Changes to a minibinder against transcription factor E

The starting design is an 82-residue minibinder that meets transcription factor E mainly through its third and fourth helices. The binding outcomes here are estimates from a computer model, and the structures are likewise computed rather than measured.

Target sequence: MTLSEEMRAVIQEIAGDEAVAVVEALASLEEALDEQLVDKTGIKLHNVRKVLYRLFEHNIVSYRRVRDKEAGWFKYYWRLNRTSLAILIKMKKRAVLSKLKERLNYEKEHMFFTCSRGCPLRITFEEATELNFTCPKCGGPLQHQDNSKIIRVLERKISEIEQDLAQS

Starting binder sequence: MLDKLKEKTKGNPVGEELIKQIEEVIELYRASGPKELPQDVFAPIIIDLFLQVLLELPDDEENEEDVGNAIVMTILKYKNVQ

Modelled complex:
Amino acid sequence: MTLSEEMRAVIQEIAGDEAVAVVEALASLEEALDEQLVDKTGIKLHNVRKVLYRLFEHNIVSYRRVRDKEAGWFKYYWRLNRTSLAILIKMKKRAVLSKLKERLNYEKEHMFFTCSRGCPLRITFEEATELNFTCPKCGGPLQHQDNSKIIRVLERKISEIEQDLAQS
Amino acid sequence: MLDKLKEKTKGNPVGEELIKQIEEVIELYRASGPKELPQDVFAPIIIDLFLQVLLELPDDEENEEDVGNAIVMTILKYKNVQ
Repeated sequence: MTLSEEMRAVIQEIAGDEAVAVVEALASLEEALDEQLVDKTGIKLHNVRKVLYRLFEHNIVSYRRVRDKEAGWFKYYWRLNRTSLAILIKMKKRAVLSKLKERLNYEKEHMFFTCSRGCPLRITFEEATELNFTCPKCGGPLQHQDNSKIIRVLERKISEIEQDLAQS
Repeated sequence: MLDKLKEKTKGNPVGEELIKQIEEVIELYRASGPKELPQDVFAPIIIDLFLQVLLELPDDEENEEDVGNAIVMTILKYKNVQ
């Protein structure tokens, strides 16, 4: 399993940079003791354990417990919950998609107006009508703003994410 | 911060790195006073800010792509949806 930039970003947000390294090591090793993760990542054991418990809380990793007859202790073999991780990234992408669509609908449903003299405002036709098309800051006329560039960016990115979600 | 948005079209290199990735995501939600904003509140704000930067950049497909990518990655990277 190869970690995408998006997966790395999500893992970093949940549990930090060290967690990204631990997840990459688990992806490479498939299953590992915490000491093996220390060796692979160079991160101190205490921090590896903190990361693993944080990831476990979020169902990104799981473990199986095995009795070590030689040592008389249990060993914990950690692995990625690959299905849970894939579901998590899809959920995050769908949430982003939803917000992009909301803004796209807003941009398509309205005409926008700005101050012809450069005051920093952007308002809808309805708002501009209430102001008699007069900038409340400087008194200058309000003018229509072409939002086709915004619509284009939103539509492209929405399409990209929809295509990505369909492939996974 | 927004006022500086307007100035940032000046030297450009892509909206001064999309206004320092919208000023470090508005300074981590203004120093994170309230334990994380919900994504329903955060994401529209980020989208709006990056689109404001887009409007100040020259018309260019590369700028449009850069803005779109920044929106998605910032939202994915910054707050989880749960």

On the binder's third helix, Ile47, Leu51, Leu54 and Leu55 lie along a target surface that includes Lys99, Leu100, Arg103, Ile150 and Val153. On the fourth, Val72, Ile75 and Leu76 gather around target Val96. Acidic binder residues Asp40, Asp48, Asp59, Glu64 and Glu65 form salt bridges with the target's lysines and arginines.

The first design makes the change K79Y, in the loop after the fourth helix, and is predicted to strengthen binding. The lysine only grazes target Glu13, whereas the tyrosine rests against target Ala95 and Lys99 and hydrogen bonds to Lys92 through backbone. An aromatic ring can cover a small methyl group and the hydrocarbon stem of a lysine, which probably explains the gain. Nearby, binder Leu76 trades its packing with target Lys92 and Val96 for contact with Val10 and a backbone hydrogen bond to Lys92. This becomes the running best.

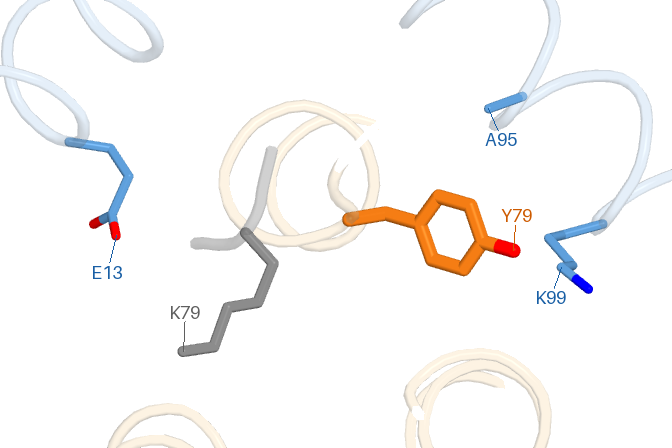
K79Y beside target Glu13, Ala95 and Lys99, with the old side chain in gray, the new one in orange and target residues in blue. Here and below, any dashes link polar atoms that lie close in one sampled model; some don't hold up in repeat predictions, and the text doesn't count them.

L55V, on the third helix, leaves predicted binding about the same. Both leucine and valine touch target Ile150, so the shorter hydrophobic side chain seems sufficient. The running best keeps leucine.

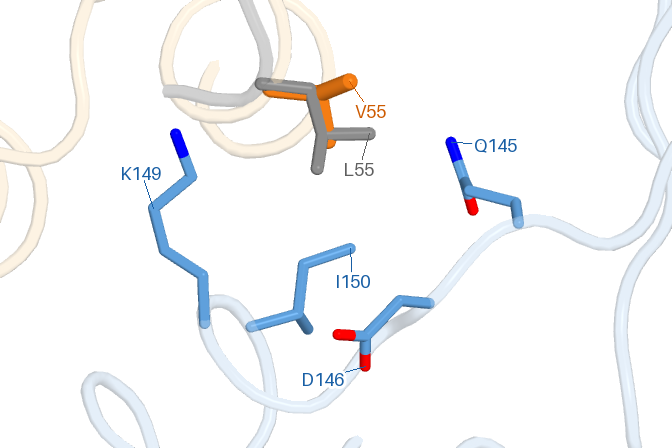
L55V with target Gln145, Asp146, Lys149 and Ile150.

Combining I47Y and L55A on the same helix is predicted to weaken binding. Tyr47 keeps the isoleucine's contacts with target Lys99 and Arg103 and adds a hydrogen bond to the Lys99 backbone, but Ala55 no longer reaches Ile150. Binder Asp48 and Leu51 also lose packing against Arg103, and Tyr79 leaves Ala95, although binder Arg30 gains a salt bridge to Glu13. The ring may displace its neighbours, or alanine may be too small. Neither change is kept.

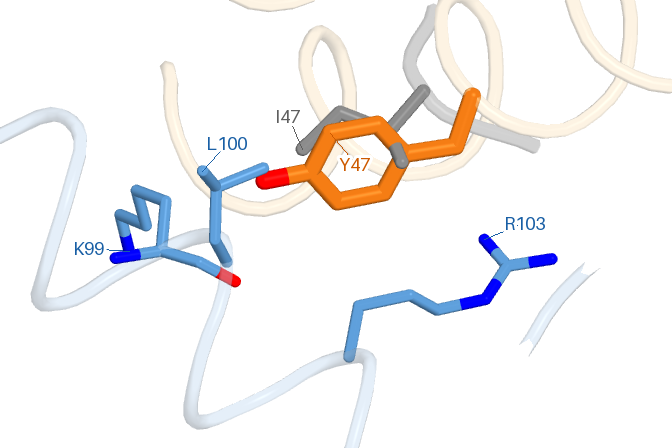
I47Y with target Lys99, Leu100 and Arg103.

With E65L, on the fourth helix, the model predicts little difference in binding. The glutamate pairs with target Lys157 but also sits near the negative Glu160. Leucine gives up both the attraction and the repulsion and leans on Arg156, apparently an even exchange. It is not adopted.

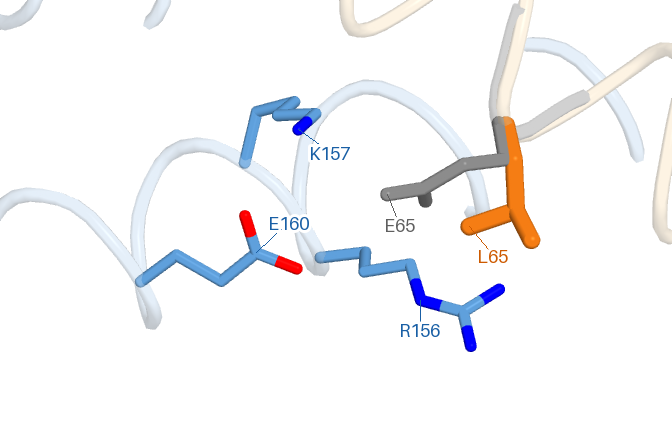
E65L with target Arg156, Lys157 and Glu160.

E65Q also has no clear effect on predicted binding. The neutral amide only brushes target Lys157, consistent with the glutamate's salt bridge and repulsion roughly cancelling. Glu65 stays.

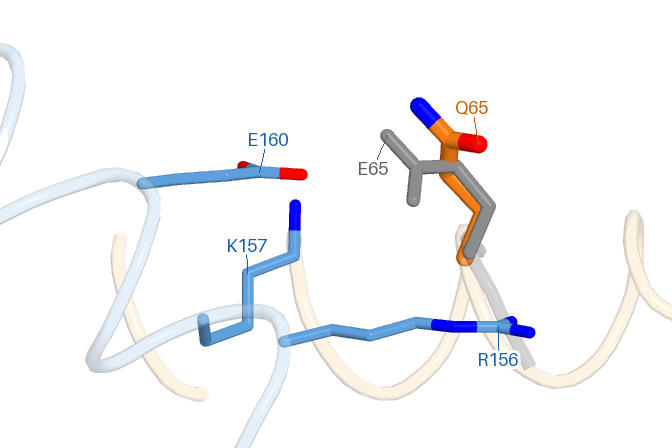
E65Q with target Arg156, Lys157 and Glu160.

The next design pairs P44K, in the third helix, with N80P, in the last loop, and is predicted to strengthen binding. Neither position makes much contact: residue 44 goes from skimming target Arg103 to skimming Glu102, and residue 80 stays at the edge of Lys92. Elsewhere, binder Arg30 gains packing and a salt bridge with target Glu13, and Asp59 settles against Lys149, while Asp48 and Glu64 lose some packing. Removing a proline from a helix and placing one in a loop could favor the bound shape, but the contacts do not establish this or show which change matters. Both join K79Y in the new running best.

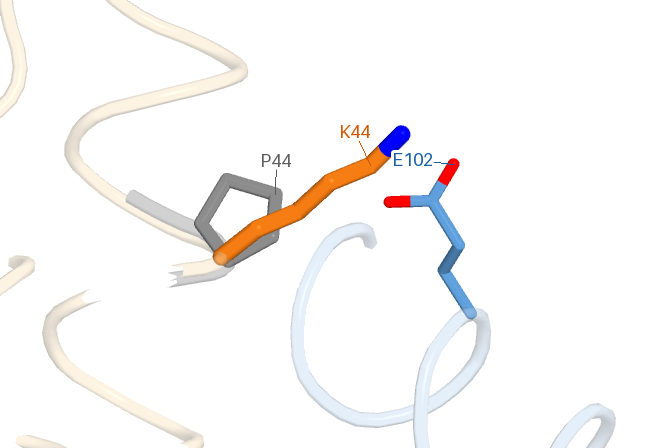
P44K with target Glu102.

Predicted binding holds steady under D48N and Y78L together. Asn48 replaces the salt bridge to target Arg103 with a hydrogen bond, and Leu78, on the fourth helix, touches Glu13 as the tyrosine does. Binder Arg30 loses its packing on Glu13 and Lys77 its hydrogen bond to Gln12, at no evident net cost. The pair is set aside.

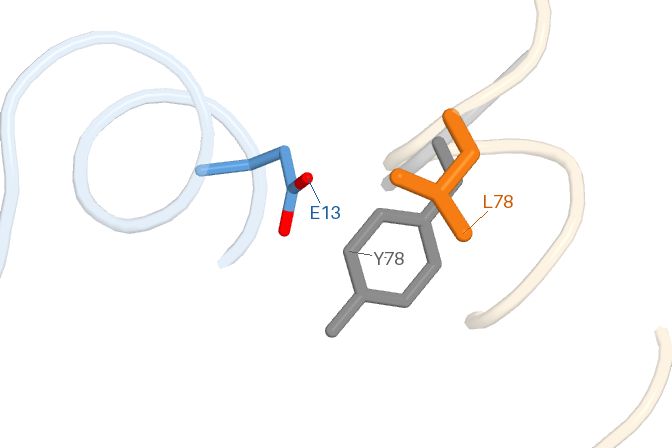
Y78L with target Glu13.

R30V with K77R is predicted to weaken binding. On the second helix, valine loses the arginine's salt bridge and packing with target Glu13. On the fourth, Lys77 touches Ala9 and Glu13 and hydrogen bonds to Gln12, but arginine keeps only the Ala9 contact. Binder Asp40 also comes near the like charge of target Glu102. A looser hold around Glu13 is a plausible cause, though it cannot be assigned to either change alone. The running best is unchanged.

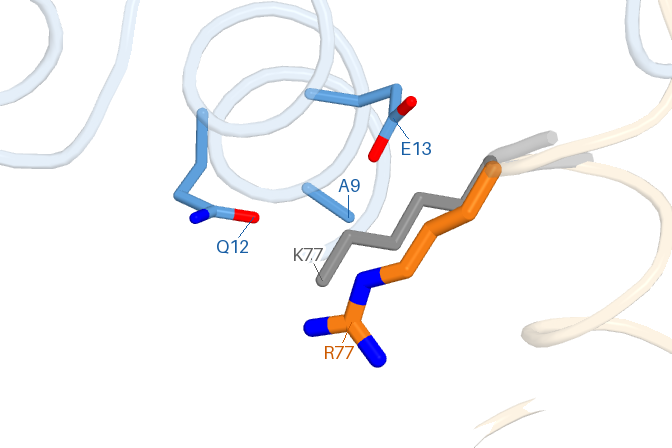
K77R with target Ala9, Gln12 and Glu13.

E65S makes no appreciable difference to predicted binding. Serine has no steady contact with the target, so the glutamate's position between target Lys157 and Glu160 again seems to offer little net benefit. The change is not carried forward.

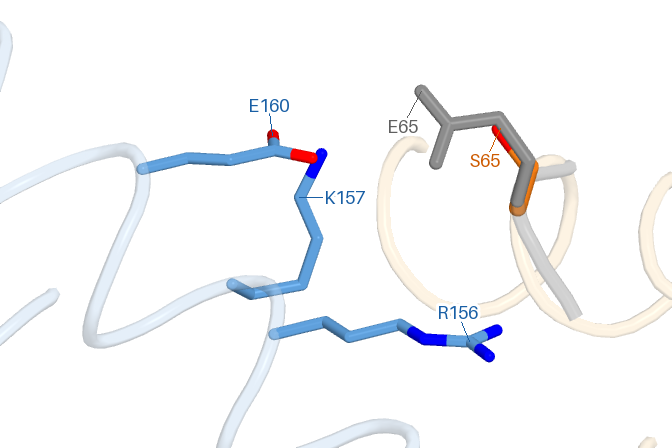
E65S with target Arg156, Lys157 and Glu160.

Reversing a charge on the fourth helix with E64R leaves predicted binding roughly level. The glutamate bridges to target Arg152 and Arg156, while arginine keeps the Val153 contact but faces a like charge in Arg152. Other binder acids appear to compensate: Asp59 switches from Lys149 to Arg152, and Glu61 and Glu65 pair with Arg156. The running best retains Glu64.

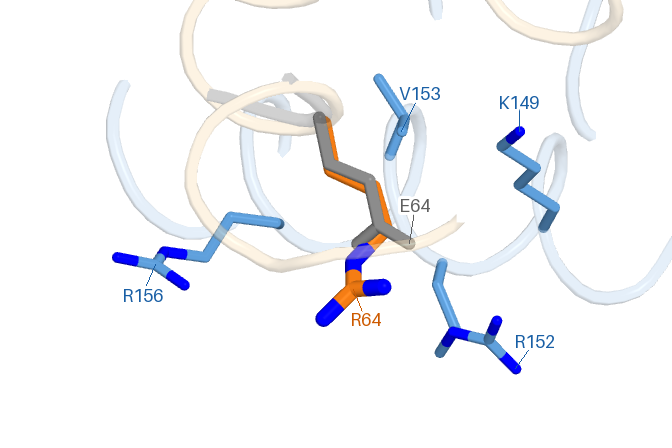
E64R with target Lys149, Arg152, Val153 and Arg156.

For K44Y plus E64A, the binding prediction is again about even. Tyr44 is as peripheral as the lysine, just reaching target Arg103. Ala64 gives up the glutamate's salt bridges and most of its contact with Val153, and binder Asp59 once more moves from Lys149 to Arg152, which may soften the loss. Neither change is retained.

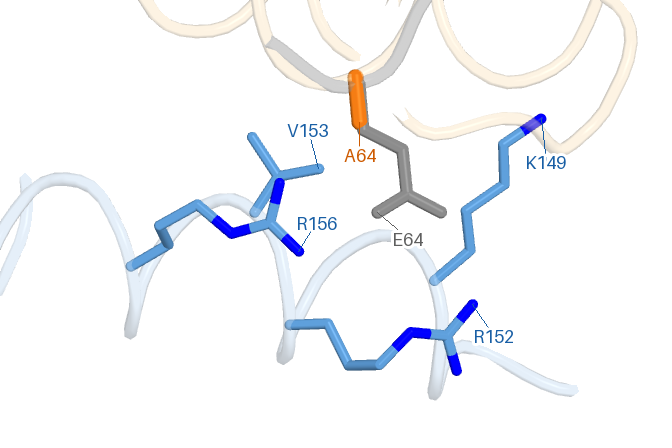
E64A with target Lys149, Arg152, Val153 and Arg156.

G68W and K77Y, both on the fourth helix, are together predicted to weaken binding greatly. Gly68 lies just off target Val153 and Lys157, and tryptophan presses against both, along with Leu154. Tyr77 touches Ala9, Gln12 and Glu13 but lacks the lysine's charge and hydrogen bond. Binder Arg30 leaves Glu13 and Leu54 leaves Ile150, while new contacts appear with target Pro120, Arg122 and Gln145. This suggests that the binder has shifted, perhaps because there is no room for a large ring at 68, although Tyr77 may contribute. Both are dropped.

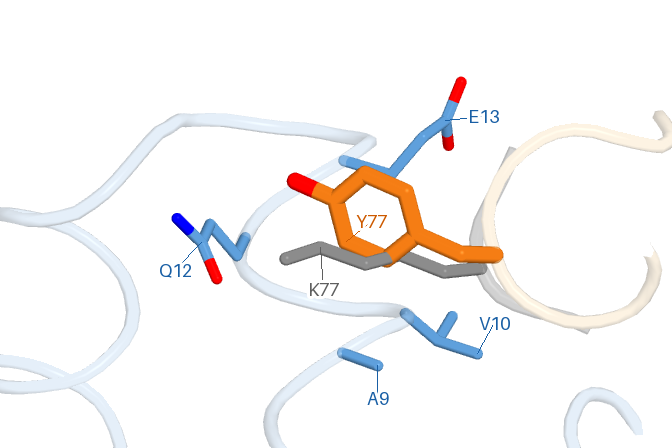
K77Y with target Ala9, Val10, Gln12 and Glu13.

D48N, this time with P58M, has little effect on predicted binding. Asn48 again hydrogen bonds to target Arg103, suggesting that a neutral polar partner can stand in for the acid. In the loop after the third helix, methionine has only the faint contact with Lys149 that proline has. The running best stands.

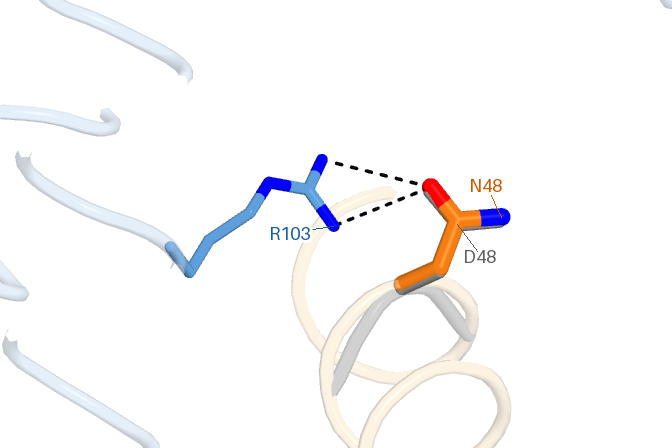
D48N with target Arg103.

A large weakening of binding is predicted for K44T with I47L. Residue 44 remains marginal, now near target Lys99 rather than Glu102. Leu47 touches Arg103 but loses the isoleucine's contact with Lys99, and binder Arg30 and Asp59 lose packing against Glu13 and Lys149. Isoleucine's branching may fit this spot better, or threonine may disturb the helix, but these modest contact differences do not fully explain so large a drop. The pair is not kept.

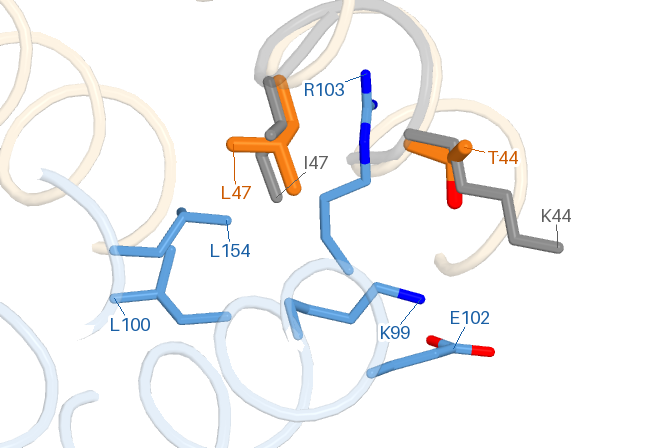
I47L and K44T with target Lys99, Leu100, Glu102, Arg103 and Leu154.

D40K, on the third helix, is predicted to bind about as well as the running best. The salt bridge to target Lys99 disappears and the new lysine hardly meets that residue, so the pairing seems to add little. Asp40 remains.

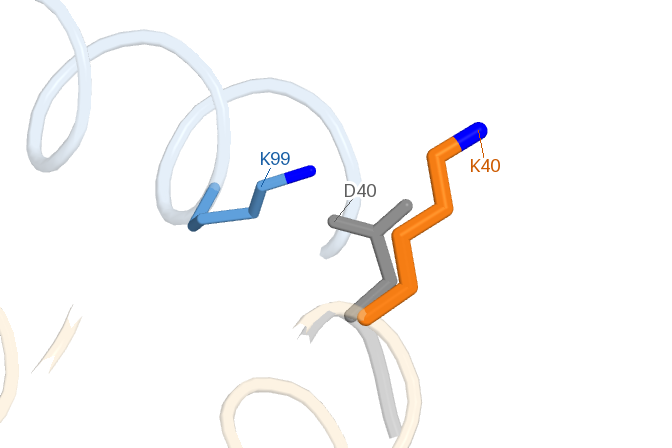
D40K with target Lys99.

At the binder's C-terminus, Q82N leaves predicted binding essentially unchanged. Either amide makes only a glancing contact with target Met91. Binder Leu76 regains packing against Lys92 without clear benefit, and the change is not taken up.

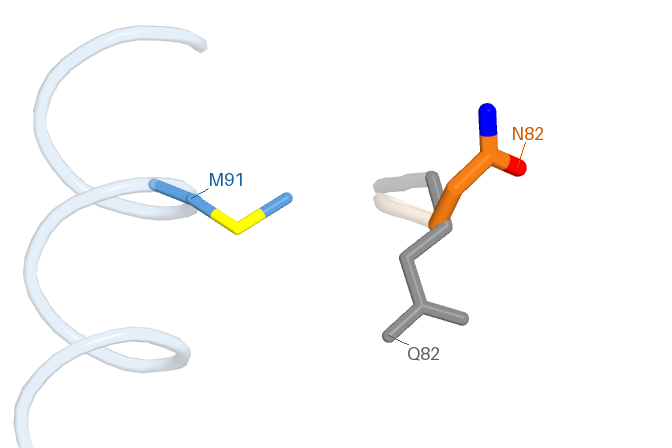
Q82N with target Met91.

Q82H is similarly neutral for predicted binding. Histidine also stays at the fringe of target Met91, as might be expected of a loosely engaged chain end. Gln82 stays.

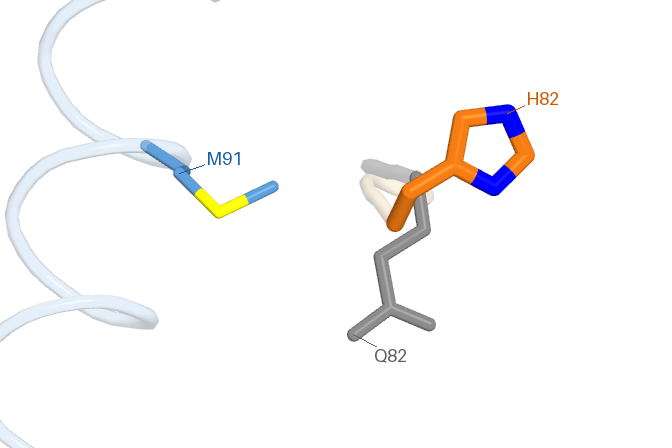
Q82H with target Met91.

The overall best design carries K79Y, P44K and N80P. It is predicted to bind far more strongly than the starting design, and its interface is modelled with confidence.

Final binder sequence: MLDKLKEKTKGNPVGEELIKQIEEVIELYRASGPKELPQDVFAKIIIDLFLQVLLELPDDEENEEDVGNAIVMTILKYYPVQ

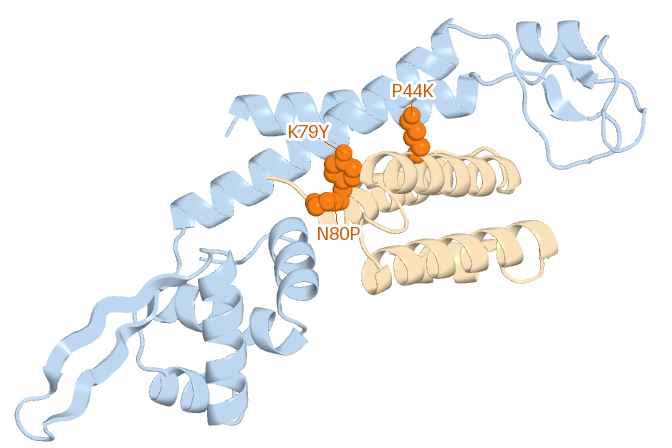
The final complex, with the target in pale blue, the binder in pale orange and the side chains that differ from the start as orange spheres.

For this target, the predictions favor a hydrophobic strip that covers both nonpolar residues and the stems of basic ones. Binder Ile47, Leu51, Leu54 and Leu55 supply this along target Lys99, Arg103, Ile150 and Val153, and Val72, Ile75 and Leu76 do so around Val96 and Val10, though of these only 47 and 55 were varied. Valine serves as well as leucine at 55. Tyrosine at binder position 79, against target Ala95 and Lys99, is the one gain traced to a single change, while Lys44 and Pro80 are favored as a pair. The predictions also favor keeping binder Arg30 and Lys77 beside target Glu13, and a polar partner for Arg103 at 48. The binder's acids at 40, 48, 64 and 65 suit the basic surface, but each appears replaceable, and position 82 is tolerant. The changes to avoid are those in the designs with weaker predicted binding: replacing Ile47, trimming 55 to alanine, putting a bulky ring at 68, or disturbing Arg30 and Lys77. Each was tried only alongside another change, so its individual cost remains uncertain.